The target is an HTH luxR-type domain-containing protein from Planctomycetota.

Target sequence: MDHAQEIQVIRRAKQGDPSAFAELIESHQERLYRFLLRTTNQTELAEDAVQDAFIRVLRNIDRFDERYRFSTWLFTIARRLLLNSLQKKRPLNAGDWLDAASSSVMALSVESDDESEREFASEIIDGAMDALTPHQREIVILYHHKGRSVHQIADLLGMPEGTIKSHLHRARRRMRDWMSSSDSVMSRVEDIMSGVA

Starting binder: DDDDDDDLARFFLEALEKILEKLRRARRRAKRSNGEGSRRARRRTIYWLIIAILMIIKDAQKIKNPKAREKVEDKAIDVLLAIYF

Here is the predicted structure of the unmutated complex.
Amino acid sequence: MDHAQEIQVIRRAKQGDPSAFAELIESHQERLYRFLLRTTNQTELAEDAVQDAFIRVLRNIDRFDERYRFSTWLFTIARRLLLNSLQKKRPLNAGDWLDAASSSVMALSVESDDESEREFASEIIDGAMDALTPHQREIVILYHHKGRSVHQIADLLGMPEGTIKSHLHRARRRMRDWMSSSDSVMSRVEDIMSGVA
Amino acid sequence: DDDDDDDLARFFLEALEKILEKLRRARRRAKRSNGEGSRRARRRTIYWLIIAILMIIKDAQKIKNPKAREKVEDKAIDVLLAIYF
Repeated sequence: MDHAQEIQVIRRAKQGDPSAFAELIESHQERLYRFLLRTTNQTELAEDAVQDAFIRVLRNIDRFDERYRFSTWLFTIARRLLLNSLQKKRPLNAGDWLDAASSSVMALSVESDDESEREFASEIIDGAMDALTPHQREIVILYHHKGRSVHQIADLLGMPEGTIKSHLHRARRRMRDWMSSSDSVMSRVEDIMSGVA
Repeated sequence: DDDDDDDLARFFLEALEKILEKLRRARRRAKRSNGEGSRRARRRTIYWLIIAILMIIKDAQKIKNPKAREKVEDKAIDVLLAIYF
């Protein structure tokens, strides 16, 4: 379904046309299901999340911003509903979520060669470390690599403990900002999360 | 919304602790075995752990409470640094 056709179907759906609802479901259901199945590796969770996502989207179709693609909105809602569902299934622990997600990611990455994996890992870690100032890097190495306490680092460097804590906080923020702004890193994560090659 | 943010933050913090435990297990196995197959398996494990951390950082942006979001993001960076060193 091209974008112009999609807009017309959405406008019919906003007017309450049941055949427009059916067209939206038919055109998106299989792709959404494959994405959720790859994310969860659990047929029943994926099926439930598909149903919940369409119910939520079609009940709120009036809020959809036509400047964007319907699939972007649908998949965003489905991802949120899935995360909430996993959370609400406590005592289902985060380990079970991690194992389910890792099975989906491992299946998608099975054909990666070792060099591509090393290059991506190197890009993440070395890039984030290179984003730090030399002073921040020294403190991060002392704390995370050498296992020194904040007190020990403060004594070693002749600085107040509060200053060391502030440097660690700023270092974490700088690393996070670098990773979030790296188009290659986030694009690759988005491809893995969406299930799209 | 505030309850959803706190629950989601706790879920991701727990997931990050499990990633850290998987890293510790992988390092213990490395001390017992150093064959080519074992090294390849460890590299795949490390790669997946990095991907899981990045998924958490990305999805943490959905946490609207900035304090809860920052707590998750800070823990994620700490676990990533544990992988690096």

All structures and binding outcomes here are computed predictions, not measurements.

## Variant 1: Tyr47Arg/Ile56Val/Glu70Ile

In binder helix 2, Tyr47 lies against target Glu117 and Phe120, and Ile56 against Trp97. Glu70, in helix 3, hydrogen-bonds to target His169. In this variant, the binder's predicted hold is weaker, so the starting design remains the reference. Val56 keeps its contact, but Arg47 only grazes the target and Ile70 has no lasting partner. Losing the ring and the hydrogen bond may both matter.

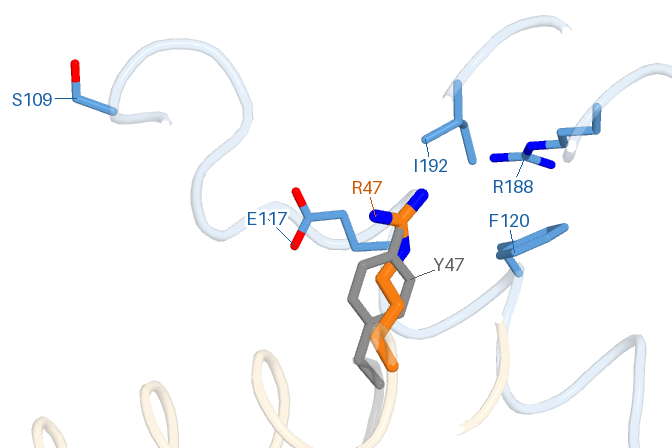
Tyr47Arg near target Glu117, Phe120 and Ile192, with the old side chain gray, the new one orange and target residues blue. In every panel, a dashed line is a polar contact in that particular model; the description keeps to bonds found in a majority of the models.

## Variant 2: Ile77Met/Phe85Asn

Binder Ile77, in helix 3, meets target Arg172, Met175, Arg176 and Met179, while terminal Phe85 rests against Ile141, His144 and His145. These mutations yield a much looser predicted binder. Met77 retains its neighbors, but Asn85 keeps only target His145, suggesting that a small polar group cannot replace the ring.

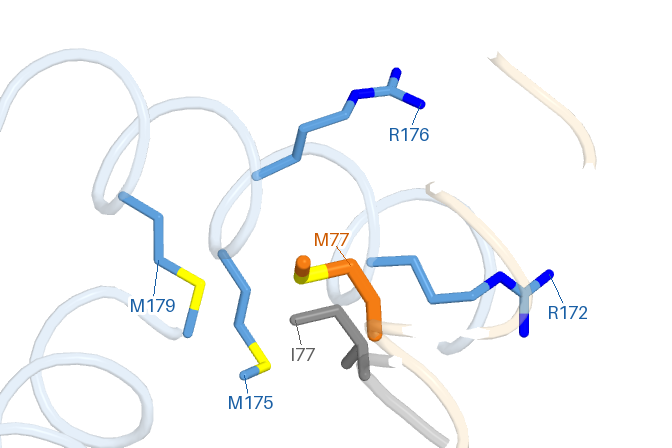
Ile77Met beside target Arg172, Met175, Arg176 and Met179.

## Variant 3: Arg40Lys/Lys62Tyr

In binder helix 2, Arg40 forms a salt bridge with target Asp114, and Lys62 has no stable partner. The change is roughly neutral for predicted binding, and the reference stands. Lys40 touches Asp114 without the bridge, while Tyr62 reaches target Thr76 and Arg80. Gains and losses may cancel.

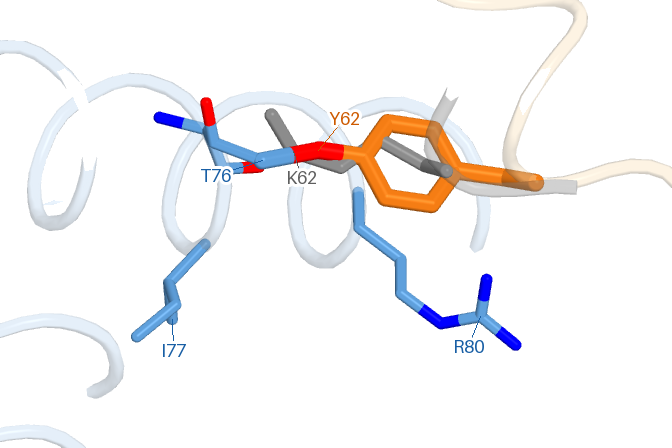
Lys62Tyr beside target Thr76, Ile77 and Arg80.

## Variant 4: Leu8Lys/Phe11Ser/Glu14Leu

In binder helix 1, Phe11 covers target Ala94 and Trp97, Glu14 touches Ala94, and Leu8 makes no regular contact. For this variant, predicted binding is lower. None of the new residues engages the target, and the binder shifts. Removing Phe11's ring plausibly unseats this helix.

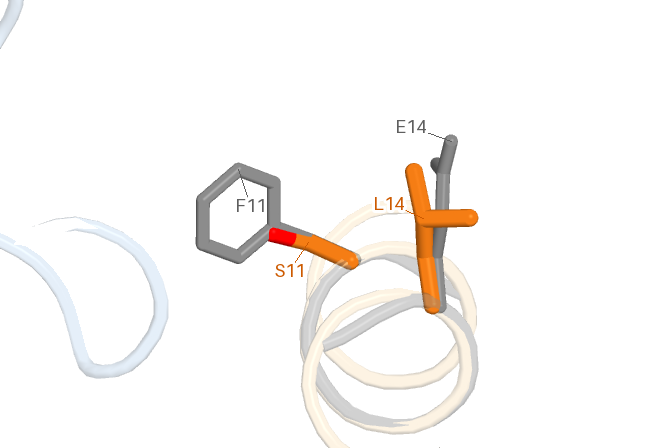
Phe11Ser and Glu14Leu, with the old binder overlaid on the new pose and no target residue near enough to draw.

## Variant 5: Trp48Val/Leu54Ala

In binder helix 2, Trp48 sits against target Ser102, Val105 and Met106, and Leu54 against Phe120, Ile124 and Val189. Here the modelled hold is stronger, and this variant becomes the reference. Val48 keeps the same partners, Ala54 keeps Ile124, and binder Arg44 gains a salt bridge to target Glu117. Smaller side chains may let the helix settle better, though neither mutation is tested alone.

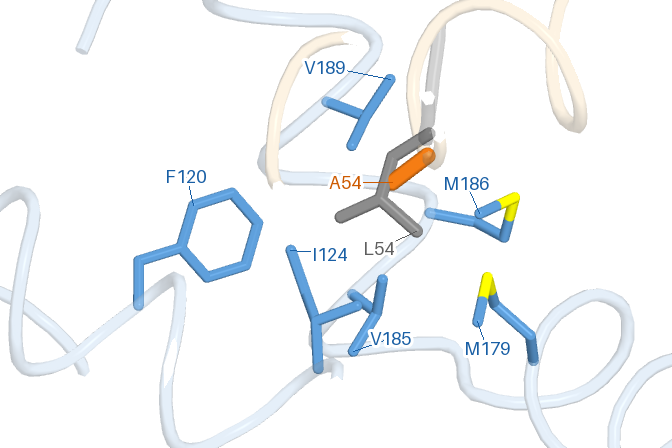
Leu54Ala near target Phe120, Ile124 and Val189.

## Variant 6: Ile51Tyr/Asp59Phe/Tyr84Phe

Binder Ile51, in helix 2, nestles among target Val105, Glu117, Phe120, Ala121 and Ile124, while Asp59 brushes Trp97 and Met193. Tyr84, in helix 3, contacts target Ile125 and Met129 and hydrogen-bonds to Arg137. The mutations yield a far looser predicted binder. Phe59 adds contact, but Tyr51 turns toward target Arg188 and Ile192, and Phe84 cannot make the hydrogen bond. Crowding at 51 and the missing hydroxyl are both possible causes.

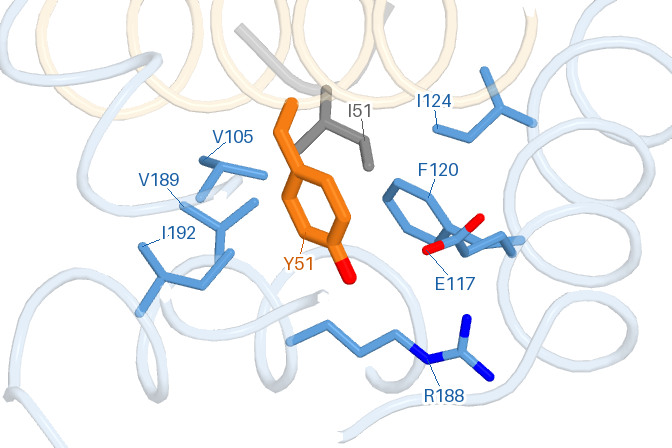
Ile51Tyr among target Val105, Phe120, Arg188 and Ile192.

## Variant 7: Ile51Val/Met55Leu

Binder Ile51 occupies the patch around target Val105 and Phe120, and Met55, a turn along, touches Trp97, Ala101, Val189, Ile192 and Met193. The change is about neutral for computed binding and is not kept. Val51 retains Val105 and Phe120, and Leu55 retains Trp97, Val189 and Met193. These similar nonpolar side chains apparently preserve enough packing.

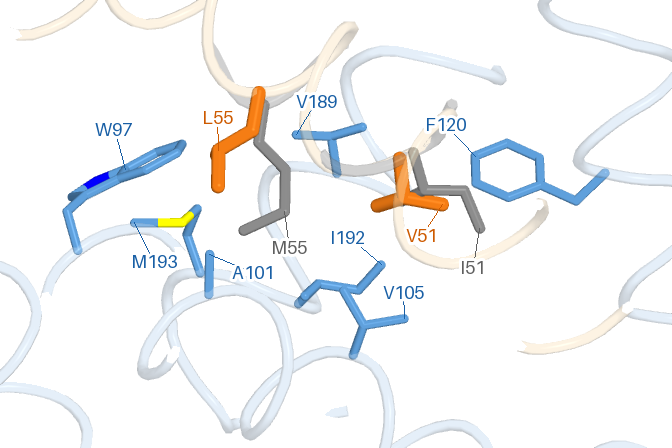
Ile51Val and Met55Leu near target Trp97, Val105, Phe120 and Met193.

## Variant 8: Leu49Trp/Phe85Tyr

Binder Leu49, in helix 2, has no consistent target contact, while Phe85 lies against target Val140, Ile141, His144 and His145. For this pair, predicted binding is lower. Trp49 finds no partner, Tyr85 keeps only the histidines, and binder Tyr84 loses its bond to target Arg137. The added hydroxyl may suit the nonpolar part of the site poorly.

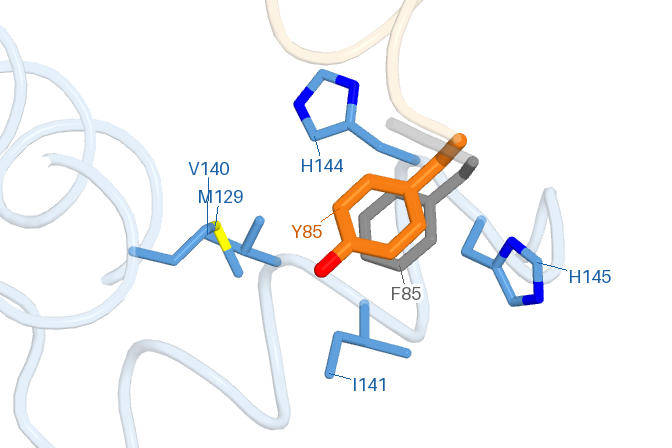
Phe85Tyr near target Val140, Ile141, His144 and His145.

## Variant 9: Phe11Tyr/Tyr47Glu/Phe85Leu

These aromatics span the binder: Phe11 meets target Asn93, Ala94 and Trp97, Tyr47 meets Asp114, Glu117, Arg118 and Ala121, and Phe85 meets the Ile141 site. In this variant, the predicted hold is much weaker. Tyr11 just grazes Asn93, Glu47 loses its acidic neighbors, and Leu85 keeps only His145, adding a backbone hydrogen bond. Contact thins at every site, so the cost may be shared.

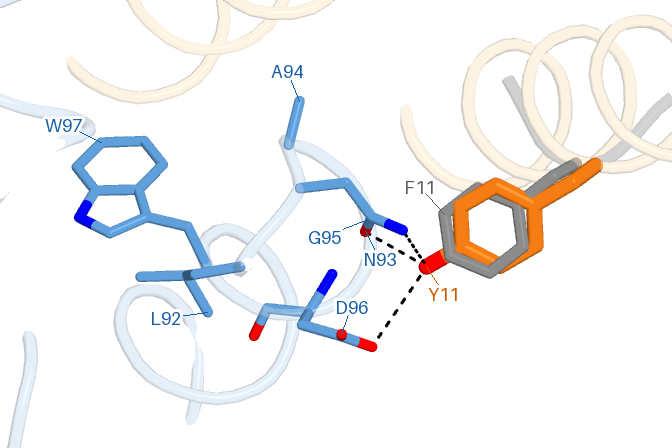
Phe11Tyr near target Asn93, Ala94 and Trp97.

## Variant 10: Phe11Arg/Ile50Phe/Lys58His

Binder Phe11 rests beside target Trp97. In helix 2, Ile50 contacts target Ala121, Ile124 and Ile125, and Lys58 contacts Met186, Val189, Glu190 and Met193. The mutations yield a far looser modelled binder. Phe50 keeps its neighbors, but His58 retains only Met186 and Arg11 merely skims Leu98. The binder shifts and other helix 1 contacts disappear, again suggesting that Phe11 anchors that helix.

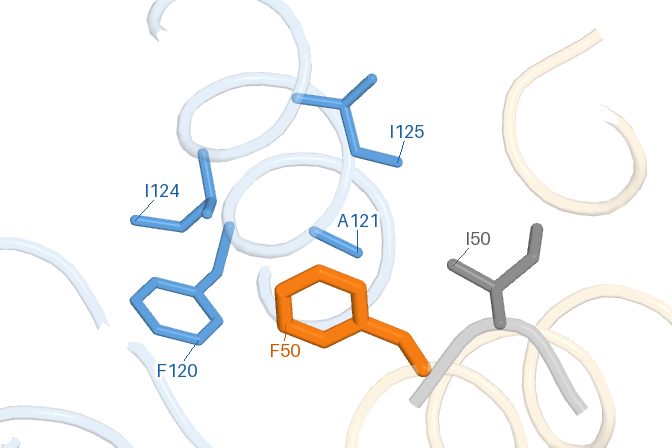
Ile50Phe beside target Phe120, Ala121, Ile124 and Ile125.

## Variant 11: Ala54Ile/Glu73Arg/Leu81Asp

Binder Ala54 touches target Ile124. In helix 3, Glu73 forms a salt bridge with target Arg176, and Leu81 sits among Val140, His144 and Met175. The change hurts predicted binding severely. No reliable bound arrangement emerges, so contacts cannot explain it. Burying a charge at 81, facing arginine with arginine at 73, and adding bulk at 54 are all plausible costs.

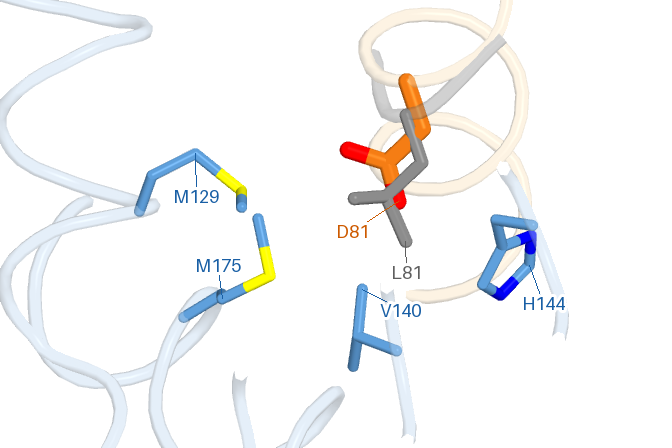
Leu81Asp overlaid on the reference pose, near target Val140, His144 and Met175.

## Variant 12: Lys18His/Lys22Tyr

In binder helix 1, Lys18 touches target Ala94 and Gly95, and Lys22 touches Leu98. For these mutations, computed binding is lower. His18 keeps its partners, but Tyr22 loses contact. Removing positive charge near target Asp99 may also contribute.

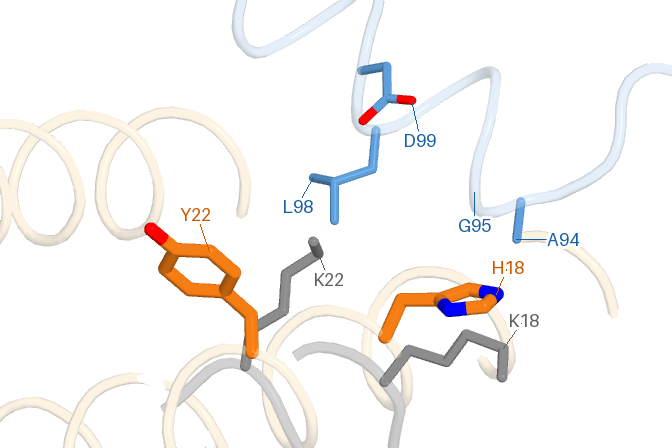
Lys18His and Lys22Tyr near target Ala94, Gly95, Leu98 and Asp99.

## Variant 13: Arg44Lys/Met55Gln/Glu73Tyr

Binder Arg44, in helix 2, touches target Asp114, hydrogen-bonds to the Met106 backbone and forms a salt bridge with Glu117. Met55 spans the patch between target Trp97 and Met193, and Glu73 pairs with Arg176. In this variant, the predicted hold is stronger, making it the new reference. Lys44 bridges both Asp114 and Glu117 and hydrogen-bonds to target Ser109. Gln55 keeps only Met193, and Tyr73 lies against Arg176. The lysine's polar network is an appealing explanation, but its contribution is not isolated.

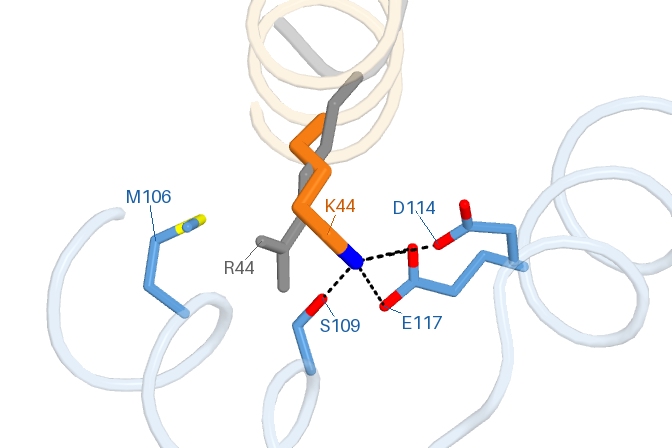
Arg44Lys among target Met106, Ser109, Asp114 and Glu117.

## Variant 14: Gln61Glu/Leu81Ala

Binder Gln61, in helix 2, brushes target Ser180, while Leu81 fills the space by Val140, His144 and Met175. The pair yields a looser predicted binder. Glu61 loses its faint contact and Ala81 reaches only His144, probably leaving the nonpolar pocket underfilled.

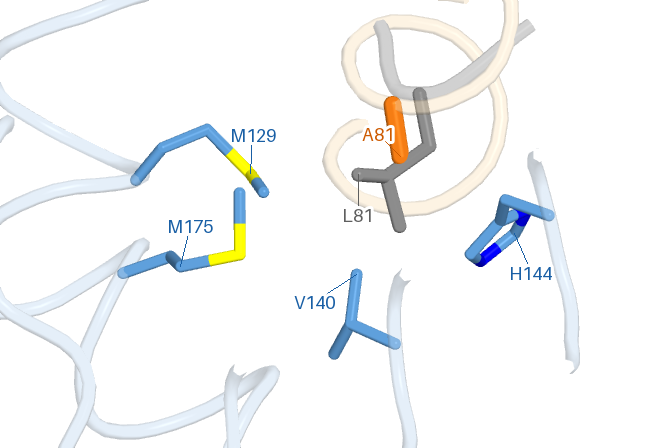
Leu81Ala near target Val140, His144 and Met175.

## Variant 15: Tyr47Lys/Ile51Val/Gln61Glu

Binder Tyr47 contacts target Val105 and Glu117, Ile51 contacts Val105, Phe120, Val189, Ile192 and Met193, and Gln61 grazes Ser180. The change hurts predicted binding. Lys47 moves to target Arg118 and Ala121, Val51 keeps only Val105 and Met193, and Glu61 still grazes Ser180. Binder Lys44 loses its links to target Ser109 and Asp114. Since Val51 is tolerated in variant 7, losing the tyrosine may matter more.

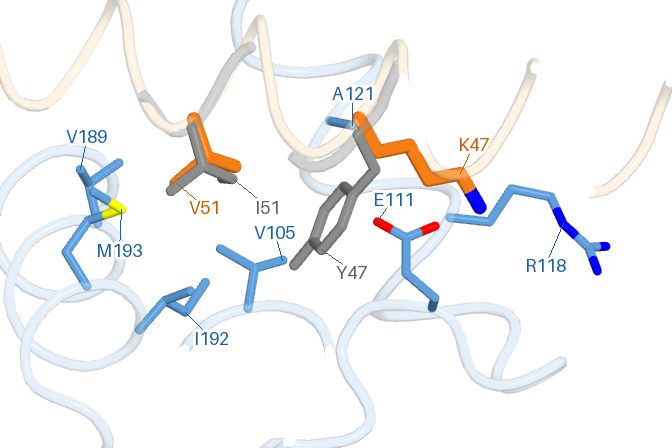
Tyr47Lys and Ile51Val near target Val105, Arg118, Ala121 and Met193.

## Final design

The best design is variant 13, carrying Arg44Lys/Trp48Val/Leu54Ala/Met55Gln/Glu73Tyr. It has a confidently modelled interface and is predicted to bind far better than the start.

Final binder: DDDDDDDLARFFLEALEKILEKLRRARRRAKRSNGEGSRRARRKTIYVLIIAIAQIIKDAQKIKNPKAREKVYDKAIDVLLAIYF

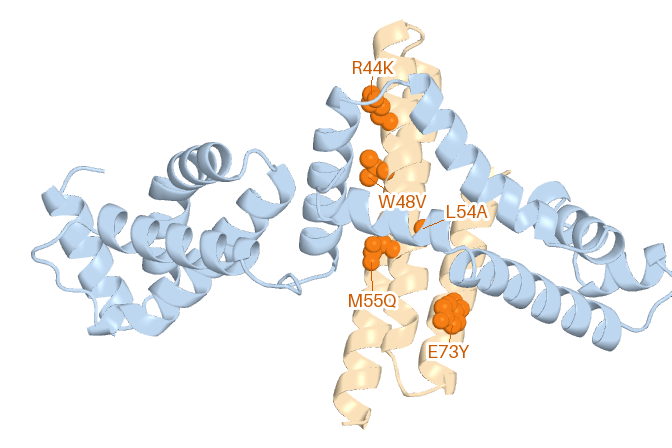
The final complex, with the target pale blue, the binder pale orange and side chains that differ from the start as orange spheres.

## What the target wants

The predictions favor nonpolar anchors along all three binder helices, though every inference comes from combined mutations. At the ends, they favor Phe11 against target Trp97, Leu81 by Val140 and Met175, and Phe85 by Ile141 and the histidines. In helix 2, they favor Tyr47, an aliphatic residue at 51, and the smaller Val48 and Ala54 together.

Around these anchors, the preferred design sets Lys44 between target Asp114 and Glu117, Tyr73 against Arg176, and Tyr84's hydroxyl at Arg137, and it retains Lys18 and Lys22. Position 55 accepts methionine, leucine or glutamine in the combinations tried.

The predictions discourage replacing either phenylalanine, even with tyrosine, putting a charge at 47, placing a large ring at 51, and shrinking or charging Leu81.